User: A helix leucine, touched by both chains of an antibody Fv, marks this site on the (2Fe-2S)-binding protein from Pseudomonadota.

The target is: MRIDRCVCKGRTFAELLALGATMDFDPDLVALATGASLDCGTCRPWLERALRERRPCFEPAVGSHPQGAALLAHFGAGRCG

The starting Fv is: VH: QVQLVQSGGGLVKPGGSLRLSCAASGFSFSFSGMSWIRQAPGKGLEWVSDIDKEGDPKEYADFVKGRLTISRDNVKNSMYLHMNSLRVEDTAVYYCARSVRMFAVWGQGTLVTVSA VL: EIVMTQSPGTLSLSPGETATLSCRASQMVDSVKSAWYQQRRGQAPRLLIYGAKFRFTDTPDRFRGSGSGTDFILTISRLEPEDFAVYYCQYSYERSLTFGQGTKLEIK

Computed backbone of the complex, before any changes:
């Protein structure tokens, strides 16, 4: 599956990383500025990881997570470019 | 719309008990930590207590010392402050707030009056 | 424990003037963990500035935050009648969350 955005706010991790560079990559500041992760919260652990690792996209295997099917339904299939 | 709607409070004698409620809407409550902040009449803001999204850890200001207890119900999207052994100096407006280290969302406040 | 000390306690100005509010931390702090709040009479506080300098949603651009280390400043240009309120600075770091004692901005 492809995890590259906060789906509930339509914010890609690439754009959130660009903003984060002005905010010491702090996930709470980025969330306050954009609303990302504040509505449904499903993207929050991945946003934190994206900001920490400076990484805009993840391809976890569905079977590698206890909630992999739910994550696939939420984020969708695909690959990072 | 993100909202915190508070209820509970009122007039109580010293040594009495109250339960304050804070109902959340417009966000995934189970994702967010929550806080209580109080303000005595004519005074500044004072942090009271904090609860993580899973219900633990819970943190309390030193003046609380077991008299106030924070809890949450993620099914009802609600947070509570259980107040026991109340003292006159606990008279304040109590606010609930969504905790993202800064408080972007506040409840409307609930007055607690402790008076003989 | 970190103490946030605000000055002045009360600031009396007229609409159109510029207000400068100070907040001093008792030791060096991380500016990304500081904030400013406004409280109008009879209302809950509202977040104005986060991370020392970033305006929260709907904060007018006449509000400007600055500072680092121990000294933080909120500047309010071209004061409007609704800006006459009490202002609190705040610092939050893990198990430490403190507010300054407040600065009351009142109409002269």
């Amino acid at each position: 599956m492809r995890i590259d955005r906060c789906v509930c706010k339509g914010r890609t991790f690439a754009e959130l990383l660009a903003l984060g560079a002005t905010m010491d990559f702090d996930p709470d500041l980025v969330a306050l500025a954009t609303g990302a992760s504040l509505d449904c919260g499903t993207c929050r652990p991945w946003l934190e990881r994206a900001l920490r690792e400076r990484r805009p996209c993840f391809e976890p295997a569905v079977g590698s997570h206890p909630q992999g099917a739910a994550l696939l339904a939420h984020f969708g299939a695909g690959r990072c470019g | 719309q993100v909202q915190l709607v508070q209820s509970g409070g009122g007039l109580v004698k010293p040594g009495g008990s109250l339960r304050l409620s804070c109902a959340a809407s417009g966000f995934s409550f189970s994702f967010s930590g929550m806080s209580w902040i109080r303000q005595a009449p004519g005074k500044g803001l004072e942090w009271v207590s904090d609860i993580d999204k899973e219900g633990d850890p819970k943190e309390y200001a030193d003046f609380v010392k077991g008299r106030l207890t924070i809890s949450r119900d993620n099914v009802k999207n609600s947070m509570y402050l259980h107040m026991n052994s109340l003292r006159v100096e606990d008279t304040a407006v109590y606010y609930c707030a969504r905790s993202v280290r800064m408080f972007a969302v506040w409840g409307q406040g609930t007055l607690v009056t402790v008076s003989a | 424990e970190i103490v946030m000390t605000q000055s002045p306690g009360t600031l009396s100005l007229s609409p159109g003037e510029t207000a400068t509010l100070s907040c001093r931390a008792s030791q060096m702090v991380d500016s990304v963990k500081s904030a400013w709040y406004q409280q109008r009479r009879g209302q809950a506080p509202r977040l104005l500035i986060y991370g020392a300098k970033f305006r929260f949603t709907d904060t007018p651009d006449r509000f400007r935050g600055s500072g680092s280390g121990t000294d933080f400043i909120l500047t309010i240009s071209r004061l409007e009648p609704e800006d006459f309120a009490v202002y609190y600075c705040q610092y939050s770091y893990e198990r430490s969350l403190t507010f300054g004692q407040g600065t009351k901005l009142e109409i002269k």

How do they meet?

Reply: Every structure and outcome here comes from computational prediction, not measurement. Numbering runs sequentially along each chain; binder residues carry VH or VL, and unprefixed residues are the target's.

That leucine, L32, touches VH M102, VL Y50 and VL F56. VL also covers nearby M23, L29 and A33. VH R101 forms salt bridges with D26 and D28, while VH CDR-H1 follows the target loop from D39 to G41. Each trial is compared with the best design so far, the parent sequence.

User: What does VL S34I do? The serine, in CDR-L1, has no stable target contact.

Reply: It scores above the start and becomes the parent sequence. The isoleucine makes no lasting contact either, but VL L47 now meets L32, while VH V100 leaves D28. The benefit is probably indirect, perhaps through packing within the antibody.

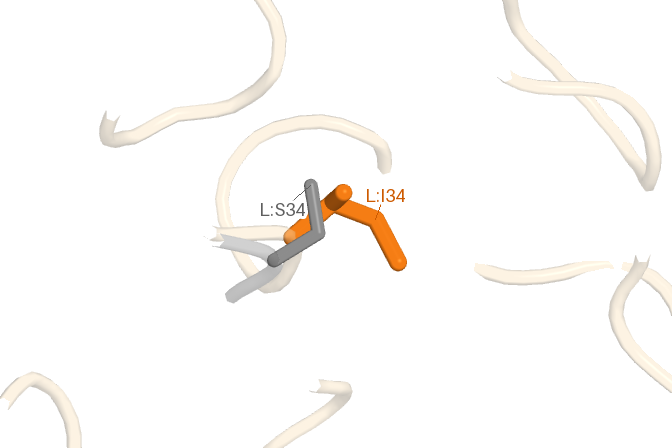
VL S34I, old side chain gray and new orange, with no target residue (blue in other close-ups) near enough to draw. Dashes in these pictures mark polar contacts in a single prediction; some don't hold up in repeat predictions, and the text doesn't count them.

User: And VL D30S? The aspartate sits near another negative charge, target D24.

Reply: The prediction is about level, so the parent sequence stays. Serine removes the like-charge pairing without making a contact of its own. Elsewhere, VH V100 gains packing and VH S28 loses a backbone hydrogen bond to D39, so gains and losses may cancel.

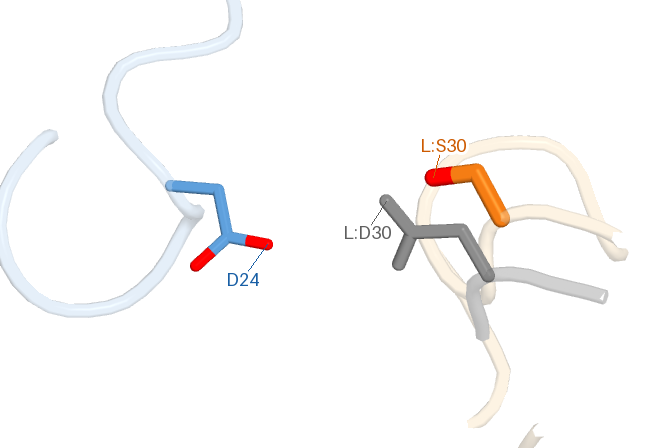
VL D30S beside target D24.

User: VL Y50, a framework residue, lies against L29, L32 and A33. How does VL Y50H fare?

Reply: It scores far below the parent sequence, and the complex has no reliable predicted arrangement. Histidine is smaller and more polar than tyrosine, so it probably covers this nonpolar helix face poorly.

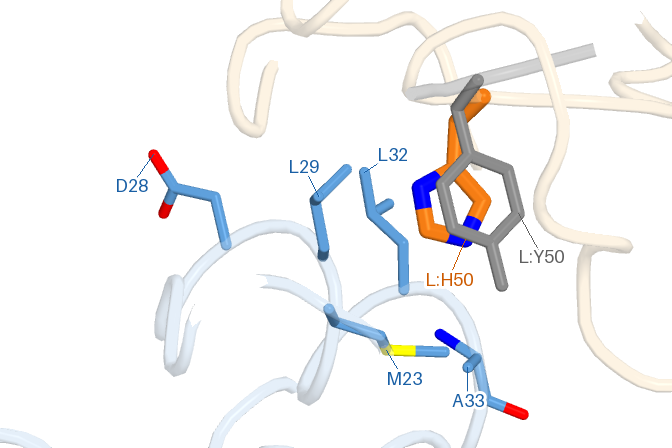
VL Y50H with target L29, L32 and A33.

User: What about VH R101E, at the CDR-H3 arginine that pairs with D26 and D28?

Reply: This mutation comes out far behind. The antibody cannot be placed with confidence, but the chemistry suggests a cause: glutamate gives up the salt bridges and would point a negative charge at the aspartates.

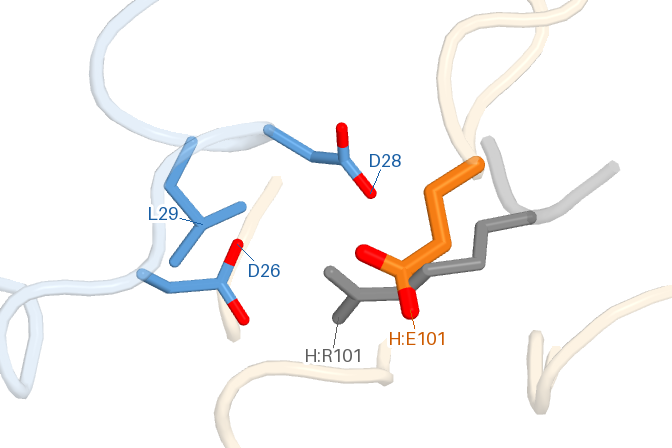
VH R101E with target D26, D28 and L29.

User: VL G51 in CDR-L2 only grazes L29. What happens with VL G51M?

Reply: The design falls far below the parent sequence, with no dependable pose. There may be no room for a long side chain here, or the loop may need a backbone shape that glycine adopts most easily.

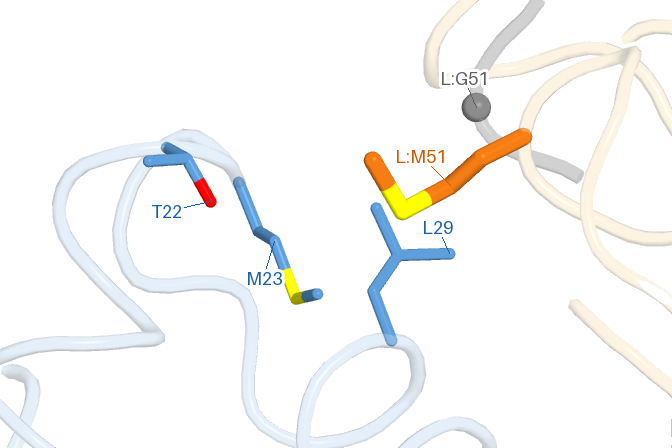
VL G51M with target T22, M23 and L29.

User: In the same loop, VL F54 rests on M23. What does VL F54M give?

Reply: It scores about the same and is not kept. Methionine makes no steady contact, and the pose shifts: VH S28 moves its backbone hydrogen bond from D39 to C40, while VH V2 and VH F27 reach that loop. These contacts may offset the lost ring.

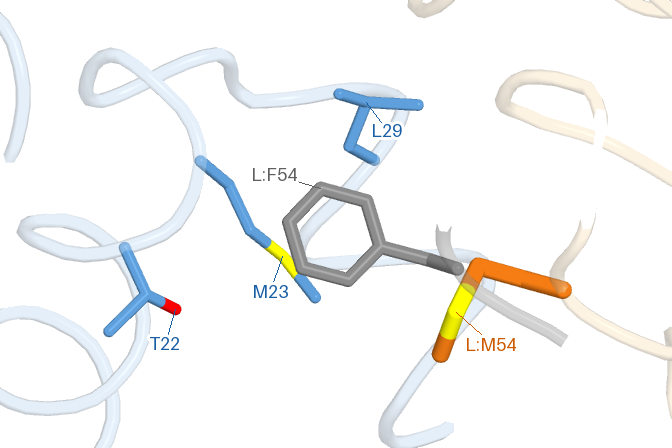
VL F54M with target T22, M23 and L29.

User: How about VH F31R + VL D30Y? The phenylalanine lies on G41, and the aspartate is near D24.

Reply: The pair comes out behind, and its geometry is too uncertain to read contacts from. Either the new charge or the added bulk could be responsible; this trial cannot separate them.

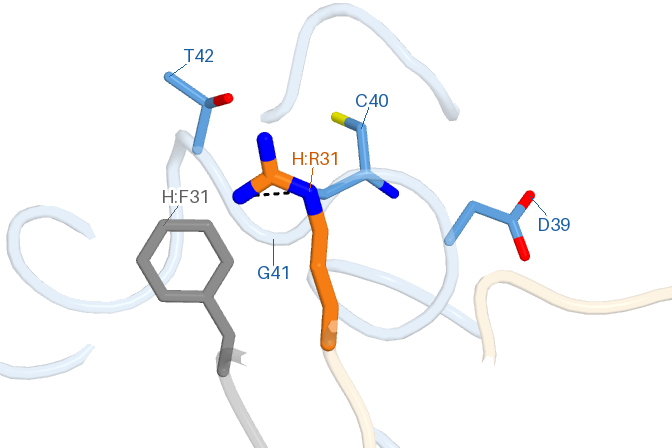
VH F31R beside the target loop from D39 to T42.

User: What if the ring touching M23 gains a hydroxyl, as in VL F54Y?

Reply: That scores below the parent sequence. Tyrosine still lies against M23, so the contacts do not explain the drop. One possibility is that the hydroxyl is partly buried without a hydrogen-bond partner.

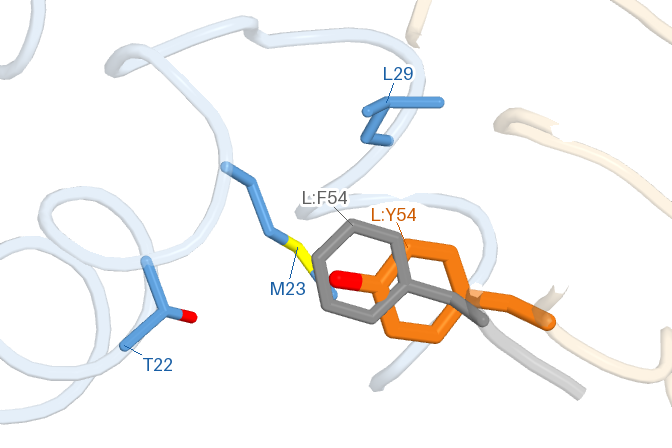
VL F54Y with target T22, M23 and L29.

User: VH F31G + VH R101K changes the ring on G41 and the arginine bridging D26 and D28. What is the result?

Reply: It comes out behind in the prediction. Glycine has no stable contact, and lysine only brushes D28, with the salt bridges gone. Arginine's broad, forked tip may span the aspartates better than lysine's amine, although the missing ring could also contribute.

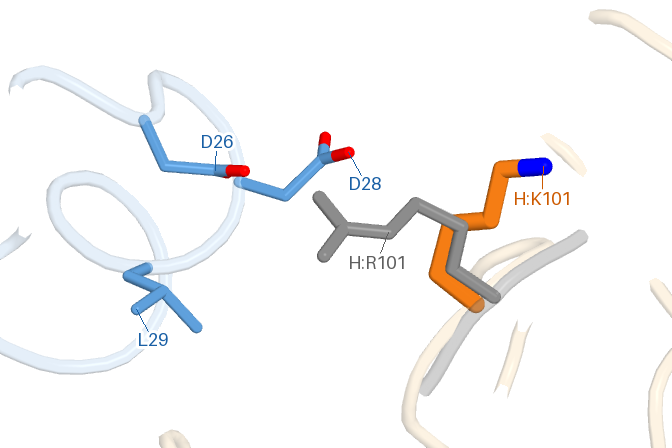
VH R101K with target D26, D28 and L29.

User: And VH R98K + VH R101Y? The first arginine just reaches L38; the second holds those same salt bridges.

Reply: This design scores far below the parent sequence and yields no trustworthy pose. Tyrosine cannot supply the positive charge that suits D26 and D28, a likely cause, though neither mutation is tested alone.

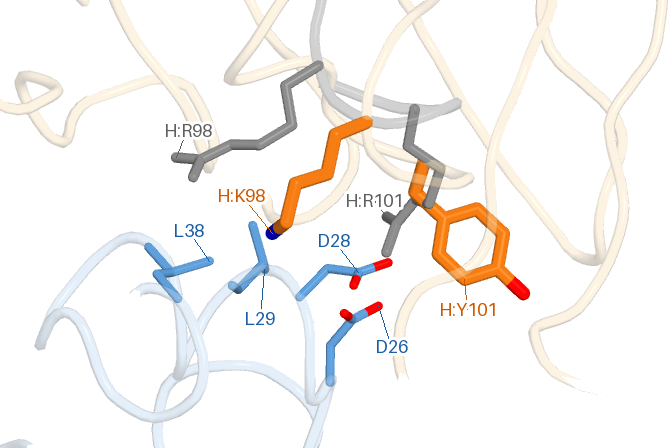
VH R98K + VH R101Y with target D26, D28, L29 and L38.

User: VH A104 in CDR-H3 makes marginal contact with L32. What does VH A104D do?

Reply: It comes out ahead and joins VL S34I in the parent sequence. The aspartate packs against L32, VH R98 gains a salt bridge to D39, VH F27 meets D39, and VH V100 returns to D28. VL L47 and VL F56 leave L32. A carboxylate is an unlikely partner for leucine, so the gain may come from a repositioned CDR-H3.

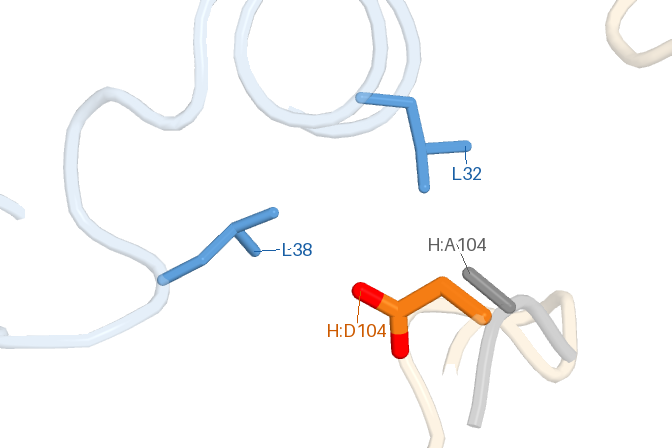
VH A104D with target L32 and L38.

User: What about VH D104P + VL V32N? The aspartate touches L32, and the CDR-L1 valine touches D24 and L29.

Reply: The result is roughly a tie, and the parent sequence stands. Asparagine hydrogen-bonds to D24 while staying against L29. Proline keeps the L32 contact, but the salt bridge from VH R98 to D39 disappears. A useful mutation and a costly one may be cancelling.

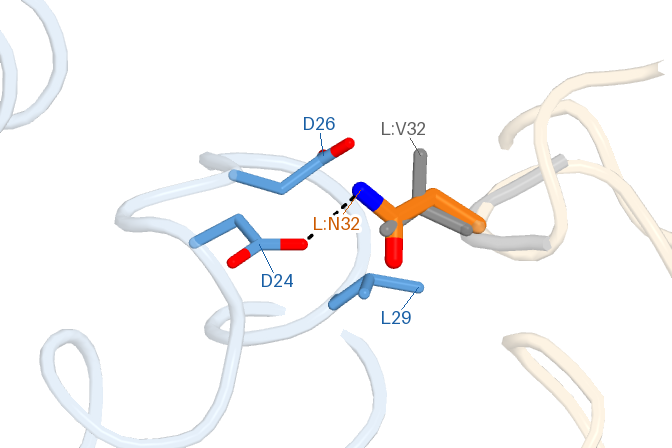
VL V32N with target D24, D26 and L29.

User: VH R98 now touches L38 and pairs with D39. VL Y50 covers L29, L32 and A33 and hydrogen-bonds to the A33 backbone. How does VH R98K + VL Y50H score?

Reply: Far below the parent sequence, with no convincing placement on the target. VL Y50H alone causes a similar fall in the earlier background, so losing the tyrosine may be enough. The lysine's share is unknown.

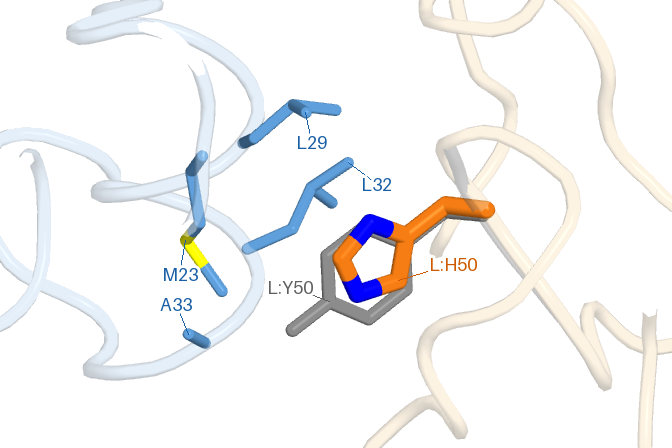
VL Y50H laid onto the earlier design's pose, with target M23, L29, L32 and A33.

User: And VL V32N + VL L97A? The valine lies against D24 and L29, while the CDR-L3 leucine has no consistent target contact.

Reply: The pair scores above the parent sequence, and both mutations are carried forward. Asparagine again hydrogen-bonds to D24 and touches L29, while alanine makes no steady contact. VH F27 and VH R98 lose their contacts with D39. An amide plausibly suits this border between acidic and nonpolar surface, but neither mutation can take the credit alone.

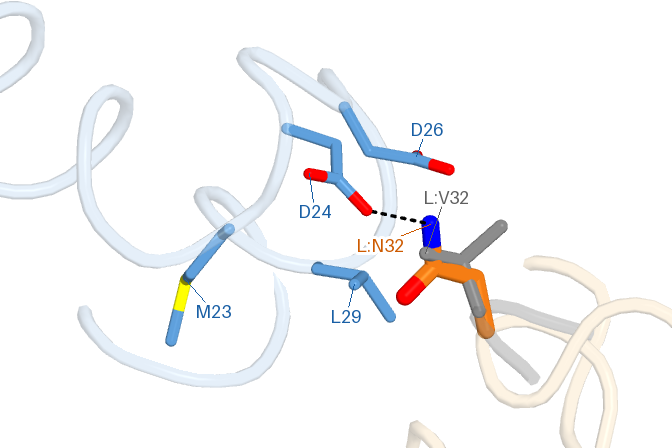
VL V32N with target M23, D24, D26 and L29.

User: What does VL G51S + VL F54Y do, where glycine skims L29 and phenylalanine meets M23?

Reply: It comes out far behind. Both positions keep those contacts, but VL Y50 loses L29, even as VH gains packing on L38 and D39. The drop exceeds that of VL F54Y alone in an earlier background, which suggests that even serine fits poorly in place of the glycine.

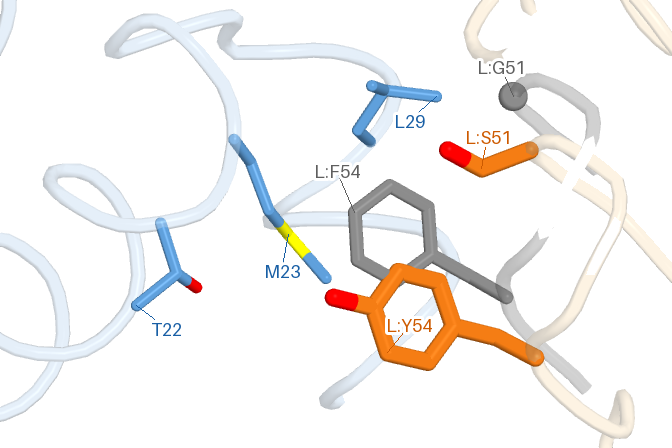
VL G51S + VL F54Y with target T22, M23 and L29.

User: VH S28 in CDR-H1 hydrogen-bonds to the D39 backbone through both its own backbone and its hydroxyl. How does VH S28I fare?

Reply: It scores below the parent sequence. Isoleucine keeps the bond between backbones and packs against C40, but has no hydroxyl. The added packing apparently fails to repay the lost polar contact.

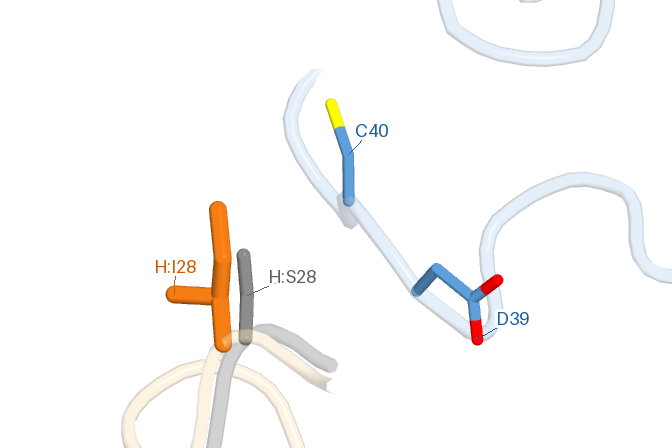
VH S28I with target D39 and C40.

User: What about VH F31S, replacing the ring that lies on G41?

Reply: It comes out about even and is not adopted. Serine hardly reaches G41, and VH S28 loses its side-chain hydrogen bond to D39. The ring seems dispensable, and that bond is apparently not essential, so the VH S28I result may also reflect isoleucine's bulk.

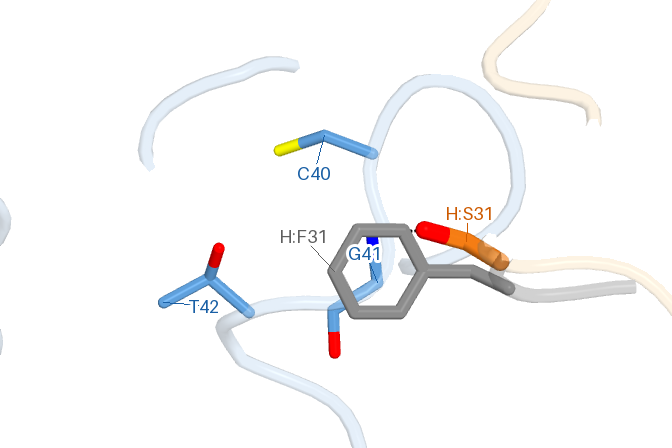
VH F31S with target C40, G41 and T42.

User: And VH P57D + VH D104P? The CDR-H2 proline has no lasting target contact, and the aspartate rests on L32.

Reply: This trial comes out behind. The new aspartate makes no steady contact, the new proline still touches L32, and VL D30 again sits close to D24. That repulsion or altered loop shapes might explain the loss, but the two mutations cannot be told apart.

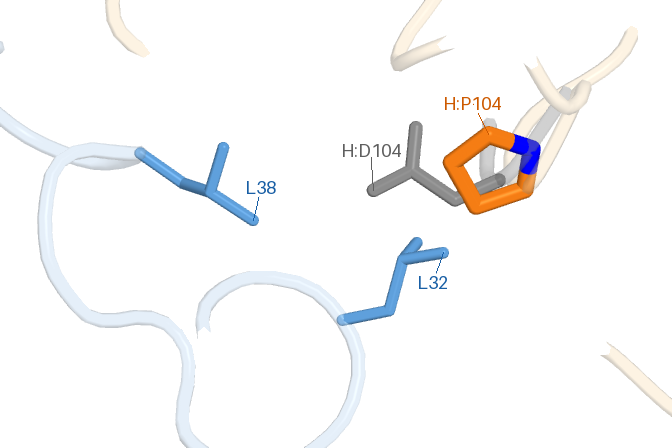
VH D104P with target L32 and L38.

User: Which design is best overall?

Reply: The one carrying VH A104D + VL V32N + VL S34I + VL L97A. It scores far above the start, and its predicted interface is moderately confident.

Its sequence is: VH: QVQLVQSGGGLVKPGGSLRLSCAASGFSFSFSGMSWIRQAPGKGLEWVSDIDKEGDPKEYADFVKGRLTISRDNVKNSMYLHMNSLRVEDTAVYYCARSVRMFDVWGQGTLVTVSA VL: EIVMTQSPGTLSLSPGETATLSCRASQMVDSNKIAWYQQRRGQAPRLLIYGAKFRFTDTPDRFRGSGSGTDFILTISRLEPEDFAVYYCQYSYERSATFGQGTKLEIK

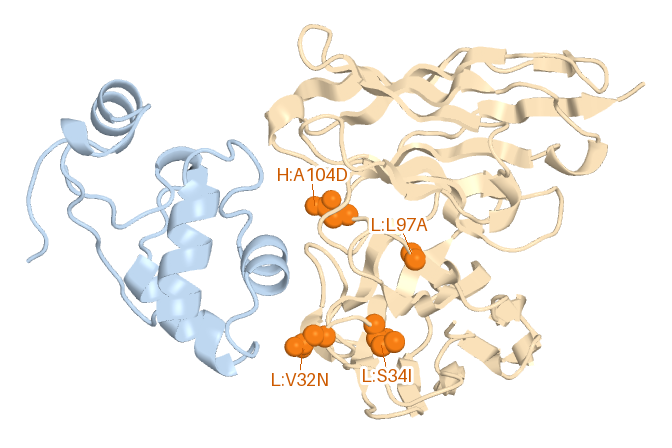
The whole final complex, target pale blue and binder pale orange, with side chains that differ from the start as orange spheres.

User: What does this target want from a binder?

Reply: The predictions favor nonpolar cover on the helix and polar partners for the acids beside it. Tyrosine at VL 50 spans L29, L32 and A33 and bonds to the backbone, with VH V100 and VH M102 also against L32. Arginine at VH 101 pairs with D26 and D28, and every design replacing it comes out behind. A small serine suits VH 28 beside D39, and phenylalanine suits VL 54 on M23, although methionine ties.

They also favor aspartate at VH 104, isoleucine at VL 34, and asparagine at VL 32 together with alanine at VL 97, so positions without direct contact deserve attention. Serine is tolerated at VH 31 and VL 30. The changes to avoid, on these predictions, are a negative charge at VH 101, histidine at VL 50, a side chain at VL 51, tyrosine at VL 54 and isoleucine at VH 28.